# Substitutions in a minibinder against a songbird kinase

The binder covers a patch of helices and loops on a serine/threonine-protein kinase from Passeriformes, where aromatic and aliphatic side chains lie beside polar and acidic ones. It is an 82-residue minibinder that meets this surface with its second and third helices. All structures and binding effects described here are computed, and none has been measured.

Target sequence: ASLDRFSARLSTCSPSRPVPAVPPARAEKPPLEQLYREGPLLGSGGFGSVYSGTRLADGAPVRDGNGALVPLELALLWMVSRPGSRGVVRLLDWFEVPEGFALVMERPERCQDLWYFLDERQFLMEPVARGLFRQVLEAVRHCSSCGVLHRDIKAENVLVDLATGEAKLIDFGCGTILQDTFYTQMSGTPEYSPPEWILFGCYHGQPATIWSLGILLYELVCGHLPFHTKEDIVRGQLCFPARVSQECQHLIRWCLCMDPTDRPSLEDLFEHSWLQEPCLAQETAEMDPCAQ

Starting binder: MSRRKLTSRELLDIVERASREFAENGARMSEAELRRWQRDTIILMRELVEARDDLEVKAIAQEKFKALFSAILEQIHAVRRR

The two are predicted to dock like this:
């Protein structure tokens, strides 16, 4: 019906059959390893490793590939689409093609990514930034509830519906399965990388995500990234235009704490005064034009 | 830090002592103590990254700071799960 509106820019990825299956019709999905039991290795090569496996829900035999049969991006999109969220682009279908798979996503008829949206406007006034940021937070919370860590939250990966103002998180190509332990491999955008990754080569998923959200919010309200090099990130110095309210500055500085254990939780973000009140701090934003 | 900069050798000595103490006592540390250790580890690693002396010693110290940081993080996570 509306498939003719789908973007042709979606990646071609190449899982072969069978694809991990239909999730249960529940509001919350378990992590991938709770849905499938991995069995013995069936083969490996330049295309990755293939394992036998069992779908736990009904005992059906499956094949799972470490990058060969079911690309991780497809699996992650499947997990966040069942159930879906308004704030996360939904996987509608996928096709085998000669070079791999084509992924079919929903797409608003009139849309633009947030980077271009911001570029046209130079910076966003705080009420606009707040509305978009809240929707990104809701999308991140949905991903976490589905066991998915996006790892590349940035303006380019947020799609804005120009007719409605709705925002959708896109591009799970850098994502992974959410885990409680730290990660030693990083994917995503260097300018959004947290200092613990740069310094120590490890990070926990939620604090790293909160860092990237702080980078995003700064970019939306200031019109440029706060850090350009690894040295800038480790130094951590922030400077704000006078027009940015003290509440917004506080939120950004909290997300960008050098120590990942000092950063807010997602729940802390939703409860922060900046997200509670539309513009109360704008009258005081001009007291400190540059944060030290 | 406005004091003189520590050398890579001095930072290596520090992390080696800290690692031995953490191996011995880390499981008994409170979350507040663990967070102080984490903060100090971050501060010292930032200084080490900027050091331009003995590059071989610097690389060894960096690996030890990475290991210590990971161990502290694991213990903070373990304490919070209780």
């Amino acid at each position: 019906a509306s498939l003719d509106r789908f973007s042709a820019r979606l990646s071609t990825c190449s899982p072969s059959r069978p694809v991990p299956a239909v999730p249960p019709a529940r509001a919350e999905k378990p992590p991938l390893e709770q849905l499938y039991r991995e069995g013995p290795l069936l083969g490996s090569g330049g295309f990755g490793s293939v394992y036998s496996g069992t779908r736990l829900a009904d005992g059906a035999p499956v094949r799972d590939g470490n990058g060969a049969l079911v690309p991780l991006e497809l699996a992650l999109l499947w997990m966040v689409s069942r159930p879906g969220s308004r704030g996360v682009v939904r996987l509608l279908d996928w096709f085998e093609v000669p070079e791999g798979f084509a992924l079919v996503m929903e797409r608003p008829e009139r849309c633009q990514d947030l980077w271009y949206f911001l570029d046209e406007r130079q910076f966003l006034m705080e009420p606009v930034a707040r509305g978009l940021f809240r929707q990104v937070l809701e999308a991140v919370r949905h991903c976490s509830s589905c066991g998915v860590l996006h790892r590349d939250i940035k303006a380019e990966n947020v799609l804005v519906d120009l007719a409605t103002g709705e925002a959708k998180l896109i591009d799970f190509g850098c994502g992974t399965i959410l885990q409680d332990t730290f990660y030693t491999q990083m994917s995503g955008t260097p300018e959004y990388s947290p200092p613990e990754w740069i310094l120590f080569g490890c990070y926990h998923g939620q604090p790293a995500t909160i860092w990237s959200l702080g980078i995003l919010l700064y970019e939306l309200v200031c019109g440029h990234l706060p850090f350009h090099t690894k040295e800038d990130i480790v130094r951590g110095q922030l400077c704000f235009p006078a027009r940015v309210s003290q509440e917004c500055q506080h939120l950004i500085r909290w997300c960008l704490c050098m120590d990942p254990t000092d950063r807010p939780s997602l729940e802390d973000l939703f409860e922060h005064s900046w997200l509670q009140e539309p513009c109360l701090a704008q009258e005081t934003a001009e007291m400190d034009p540059c944060a030290q | 830090m406005s004091r003189r900069k520590l050398t890579s050798r001095e930072l290596l000595d520090i992390v080696e002592r800290a690692s031995r103490e953490f191996a011995e006592n880390g499981a008994r540390m409170s979350e507040a103590e663990l967070r102080r250790w984490q903060r100090d580890t971050i501060i010292l690693m930032r200084e080490l990254v900027e050091a331009r002396d003995d590059l071989e010693v610097k690389a060894i110290a960096q690996e030890k700071f990475k290991a210590l940081f990971s161990a502290i993080l694991e213990q903070i996570h373990a304490v919070r799960r209780r």

Each variant makes one substitution in the incumbent, the best design so far.

## Thr41Trp

What happens when tryptophan replaces Thr41 in the binder's second helix?

Prediction: Thr41Trp is predicted to bind far worse, and the starting design remains the incumbent. The threonine rests against target Phe200. With tryptophan, the binder cannot be placed reliably, which suggests there is too little room for so large a ring.

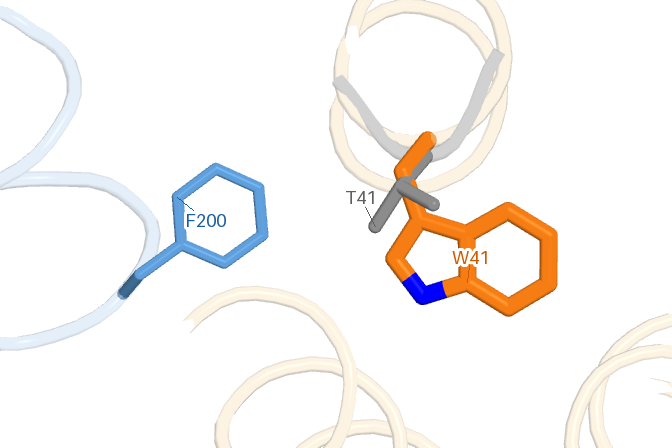
Thr41Trp beside target Phe200, with the old side chain gray, the new one orange and the target blue. Here and below, any dashes link polar atoms that lie close in one sampled model; the discussion ignores those that don't recur across predictions.

## Arg46Tyr

How does tyrosine fare in place of Arg46, further along that helix?

Prediction: Arg46Tyr is expected to be a weaker binder, so arginine stays. It touches target Leu199 and Val234 and hydrogen-bonds to the backbone of target Val234 and Arg235. The variant yields no dependable model of the complex, but tyrosine probably cannot reproduce the bonds of a guanidinium group.

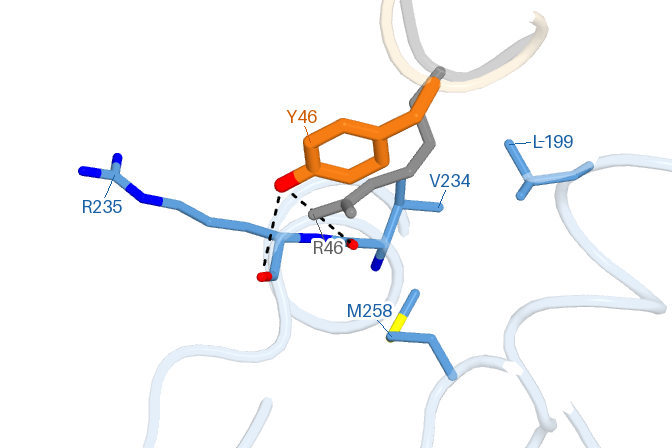
Arg46Tyr with target Leu199, Val234, Arg235 and Met258.

## Ile76Tyr

What does tyrosine do in place of Ile76, in the binder's third helix?

Prediction: Ile76Tyr is predicted to bind about as well as the incumbent and is not adopted. Both side chains lie against target Thr261. Binder His77 gains a contact with target His204, without evident benefit.

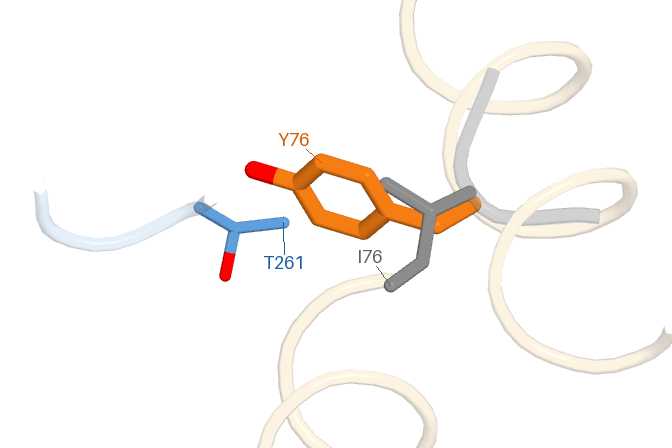
Ile76Tyr beside target Thr261.

## Glu74Phe

What follows when Glu74, also in the third helix, becomes phenylalanine?

Prediction: Glu74Phe is predicted to bind better and becomes the incumbent. Glutamate sits against target Phe182, whereas the new ring only grazes it, and binder Arg35 loses its salt bridge to target Asp262. The contacts do not explain the gain, though removing a charge from beside an aromatic ring may help.

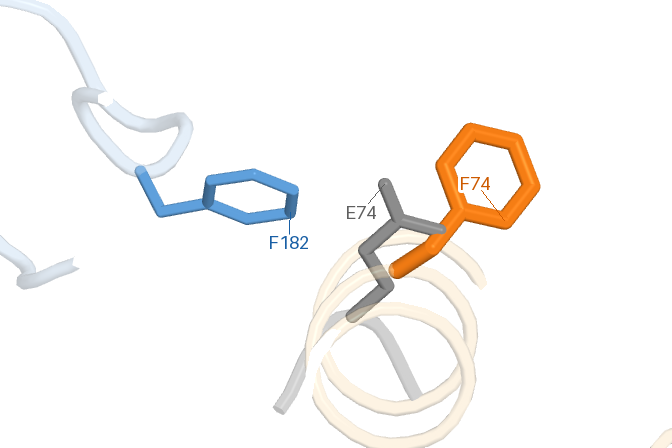
Glu74Phe beside target Phe182.

## Phe74Leu

How does leucine compare with the binder's new Phe74?

Prediction: A stronger binder is expected from Phe74Leu, which is carried forward. Leucine settles against target Phe182, where phenylalanine makes only slight contact. The smaller, branched side chain seems to fit better while keeping the position nonpolar.

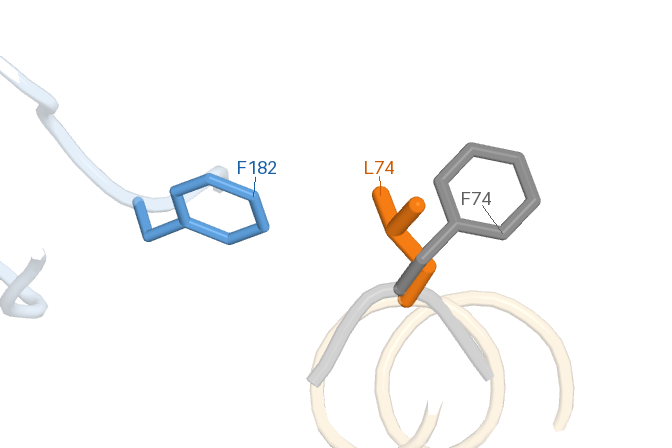
Phe74Leu beside target Phe182.

## Ile42Gln

What is the effect of glutamine in place of Ile42, in the binder's second helix?

Prediction: Ile42Gln is expected to be a much weaker binder and is set aside. Isoleucine contacts target Phe200 and Asp259. Glutamine keeps the Phe200 contact and hydrogen-bonds to the backbone of target Met258. Elsewhere, binder Gln38 loses its hydrogen bond to target Asp259, and binder Ala71 meets target Phe6. The new bond probably fails to repay the cost of burying an amide where a hydrophobic group fits.

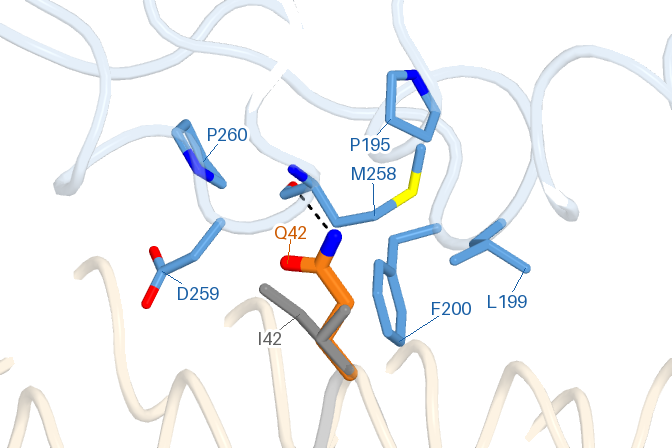
Ile42Gln, with the old binder laid onto the new pose, among target residues including Leu199, Phe200, Met258 and Asp259.

## Ser70Arg

What happens when Ser70, in the binder's third helix, becomes arginine?

Prediction: With Ser70Arg the design is predicted to bind better, making it the new incumbent. Serine only brushes target Phe182 and Cys202. Arginine lies along Phe182 and hydrogen-bonds to the backbone of target Phe200 and Gly201. Its length likely lets it cover the ring and reach backbone carbonyls at once.

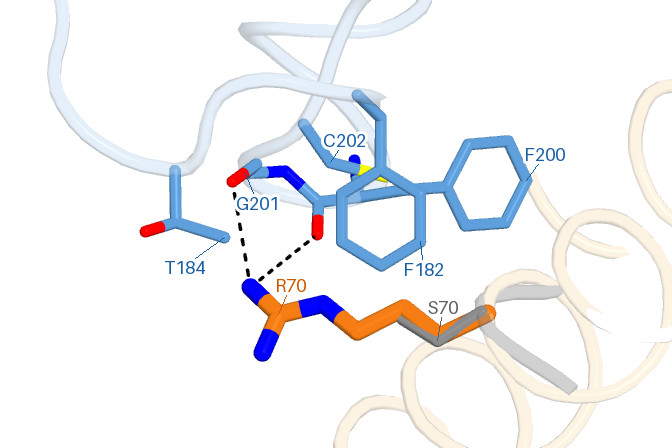
Ser70Arg with target Phe182, Thr184, Phe200, Gly201 and Cys202.

## His77Gln

How does glutamine fare in place of His77, near the end of the binder's third helix?

Prediction: His77Gln is predicted to bind worse, so histidine is retained. Either residue contacts target Thr181, but in the variant binder Arg35 loses its hydrogen bond to target Thr261. That loss may contribute, as the local contacts offer no explanation.

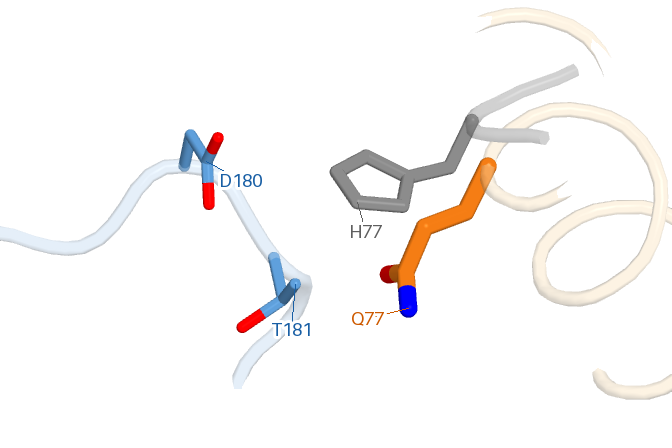
His77Gln with target Asp180 and Thr181.

## Arg70Ala

What follows when the binder's Arg70 becomes alanine?

Prediction: A weaker binder is expected from Arg70Ala, and the incumbent stands. Alanine scarcely reaches target Phe182 and cannot form arginine's hydrogen bonds to the target backbone. The bond from binder Arg35 to target Thr261 also disappears. Serine and alanine both trail arginine, supporting the idea that this position needs reach.

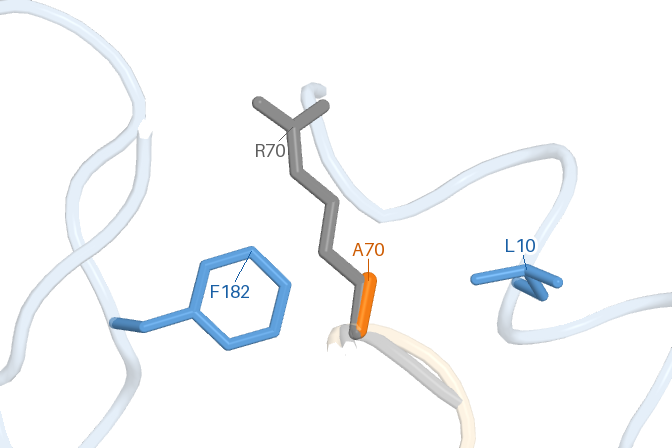
Arg70Ala, with the old binder laid onto the new pose, shown with target Leu10 and Phe182.

## Leu74Met

How does methionine compare with the binder's Leu74?

Prediction: Leu74Met leaves predicted binding about the same, and leucine stays. Both rest against target Phe182, so either aliphatic side chain appears to suit that ring.

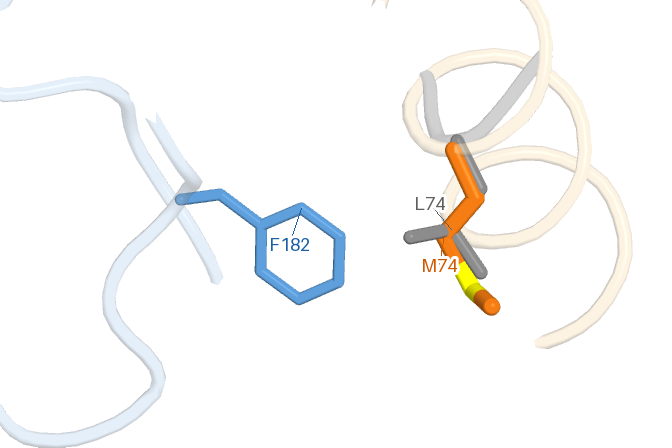
Leu74Met beside target Phe182.

## Met45Ser

What does serine do in place of Met45, in the binder's second helix?

Prediction: Met45Ser is expected to bind much like the incumbent, which is kept. Methionine contacts target Leu199 and Phe200, and serine only Phe200. Meanwhile, binder Val49 meets target Val234 and binder Glu50 forms a salt bridge with target Arg235, perhaps offsetting the loss.

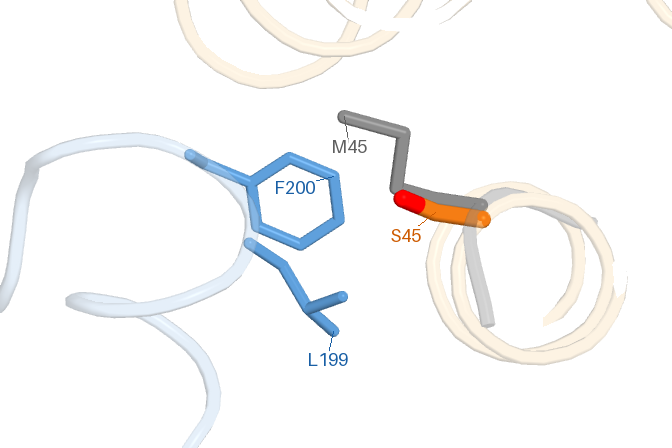
Met45Ser with target Leu199 and Phe200.

## Phe69Ile

What happens when isoleucine replaces Phe69 in the binder's third helix?

Prediction: Phe69Ile is predicted to bind far worse and is dropped. Phenylalanine nestles against target Phe200 and Cys202, while the variant has no trustworthy bound arrangement. Since both residues are hydrophobic, the ring's size or flat shape probably matters.

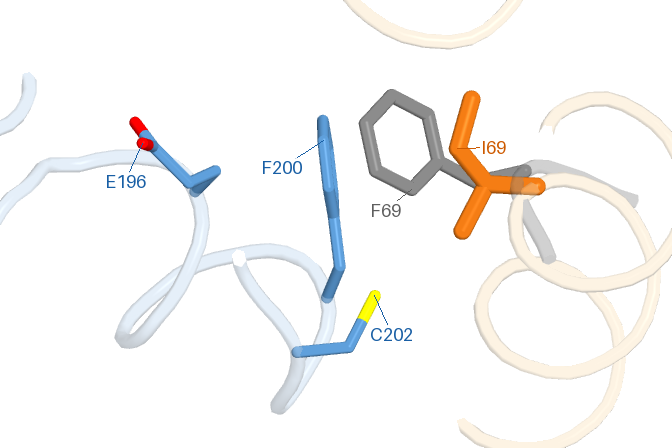
Phe69Ile with target Glu196, Phe200 and Cys202.

## Thr41Met

How does methionine fare in place of the binder's Thr41?

Prediction: Thr41Met is expected to be a weaker binder, so threonine remains. Although longer, methionine makes less contact with target Phe200. Binder Gln38 loses its hydrogen bond to target Asp259, and binder Arg35 trades its bond to target Thr261 for simple contact. Together with the tryptophan variant, this suggests that the site suits a compact residue.

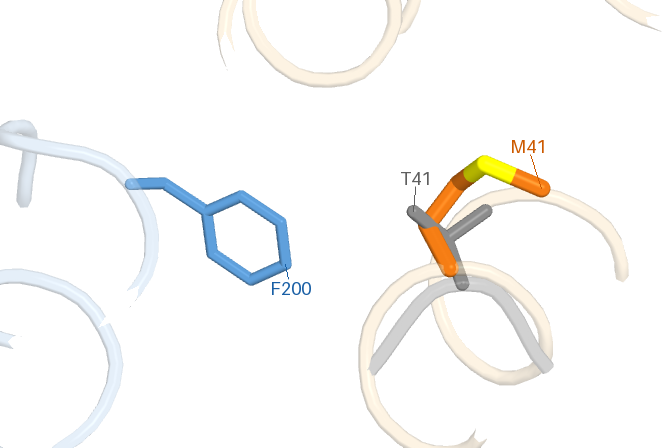
Thr41Met beside target Phe200.

## Ile76Arg

What is the effect of arginine in place of the binder's Ile76?

Prediction: Ile76Arg is predicted to bind better and takes over as the incumbent. By this stage isoleucine has no consistent contact with the target, whereas arginine hydrogen-bonds to target Thr261. Binder Gln38 also gains a bond to that threonine, while binder Arg35 loses its own and leans on it instead. Given the earlier neutral result for tyrosine, the gain plausibly comes from polar bonding more than bulk.

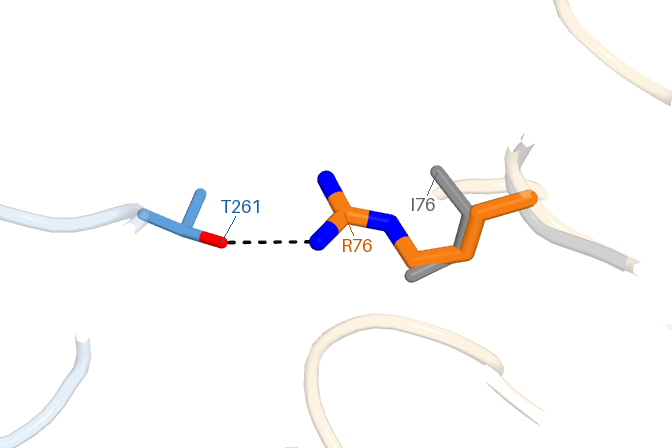
Ile76Arg beside target Thr261.

## Arg39His

What follows when Arg39, in the binder's second helix, becomes histidine?

Prediction: Little change in binding is predicted for Arg39His, and arginine is kept. In the starting design it forms salt bridges with target Asp259 and Asp262, but in the incumbent it only skims them. Histidine lightly touches Asp259, so there is apparently little to lose.

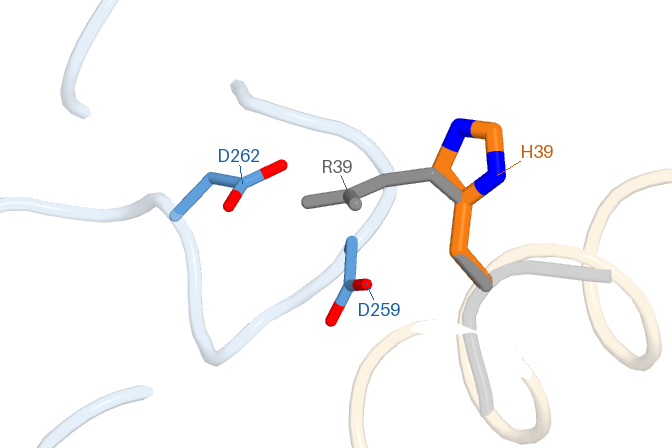
Arg39His with target Asp259 and Asp262.

## Ser70Arg, Glu74Leu and Ile76Arg together

The best design overall carries these three substitutions, all in the third helix. It is predicted to bind far better than the starting design, and its interface is modelled with confidence.

Final binder: MSRRKLTSRELLDIVERASREFAENGARMSEAELRRWQRDTIILMRELVEARDDLEVKAIAQEKFKALFRAILLQRHAVRRR

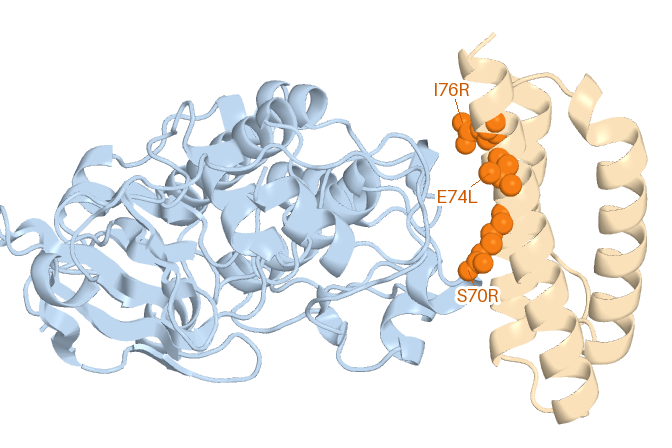
The final complex, with the target pale blue, the binder pale orange and the side chains changed by Ser70Arg, Glu74Leu and Ile76Arg as orange spheres.

## What this target wants from a binder

The predictions favor a closely fitted, largely nonpolar core around target Phe200. The binder supplies it with a compact residue at position 41, a branched hydrophobic one at 42 and an aromatic ring at 69. Against target Phe182, they favor leucine or methionine at binder position 74, with phenylalanine behind and glutamate last.

Around this core, they favor long hydrogen-bond donors: binder Arg46 and Arg70 reach the target backbone, and binder Arg76 reaches target Thr261. Histidine is preferred to glutamine at binder position 77, while positions 39 and 45 tolerate the one alternative tried at each.

The substitutions to avoid most are those with the largest predicted losses: great bulk at binder position 41, a polar amide at 42 and removal of the ring at 69.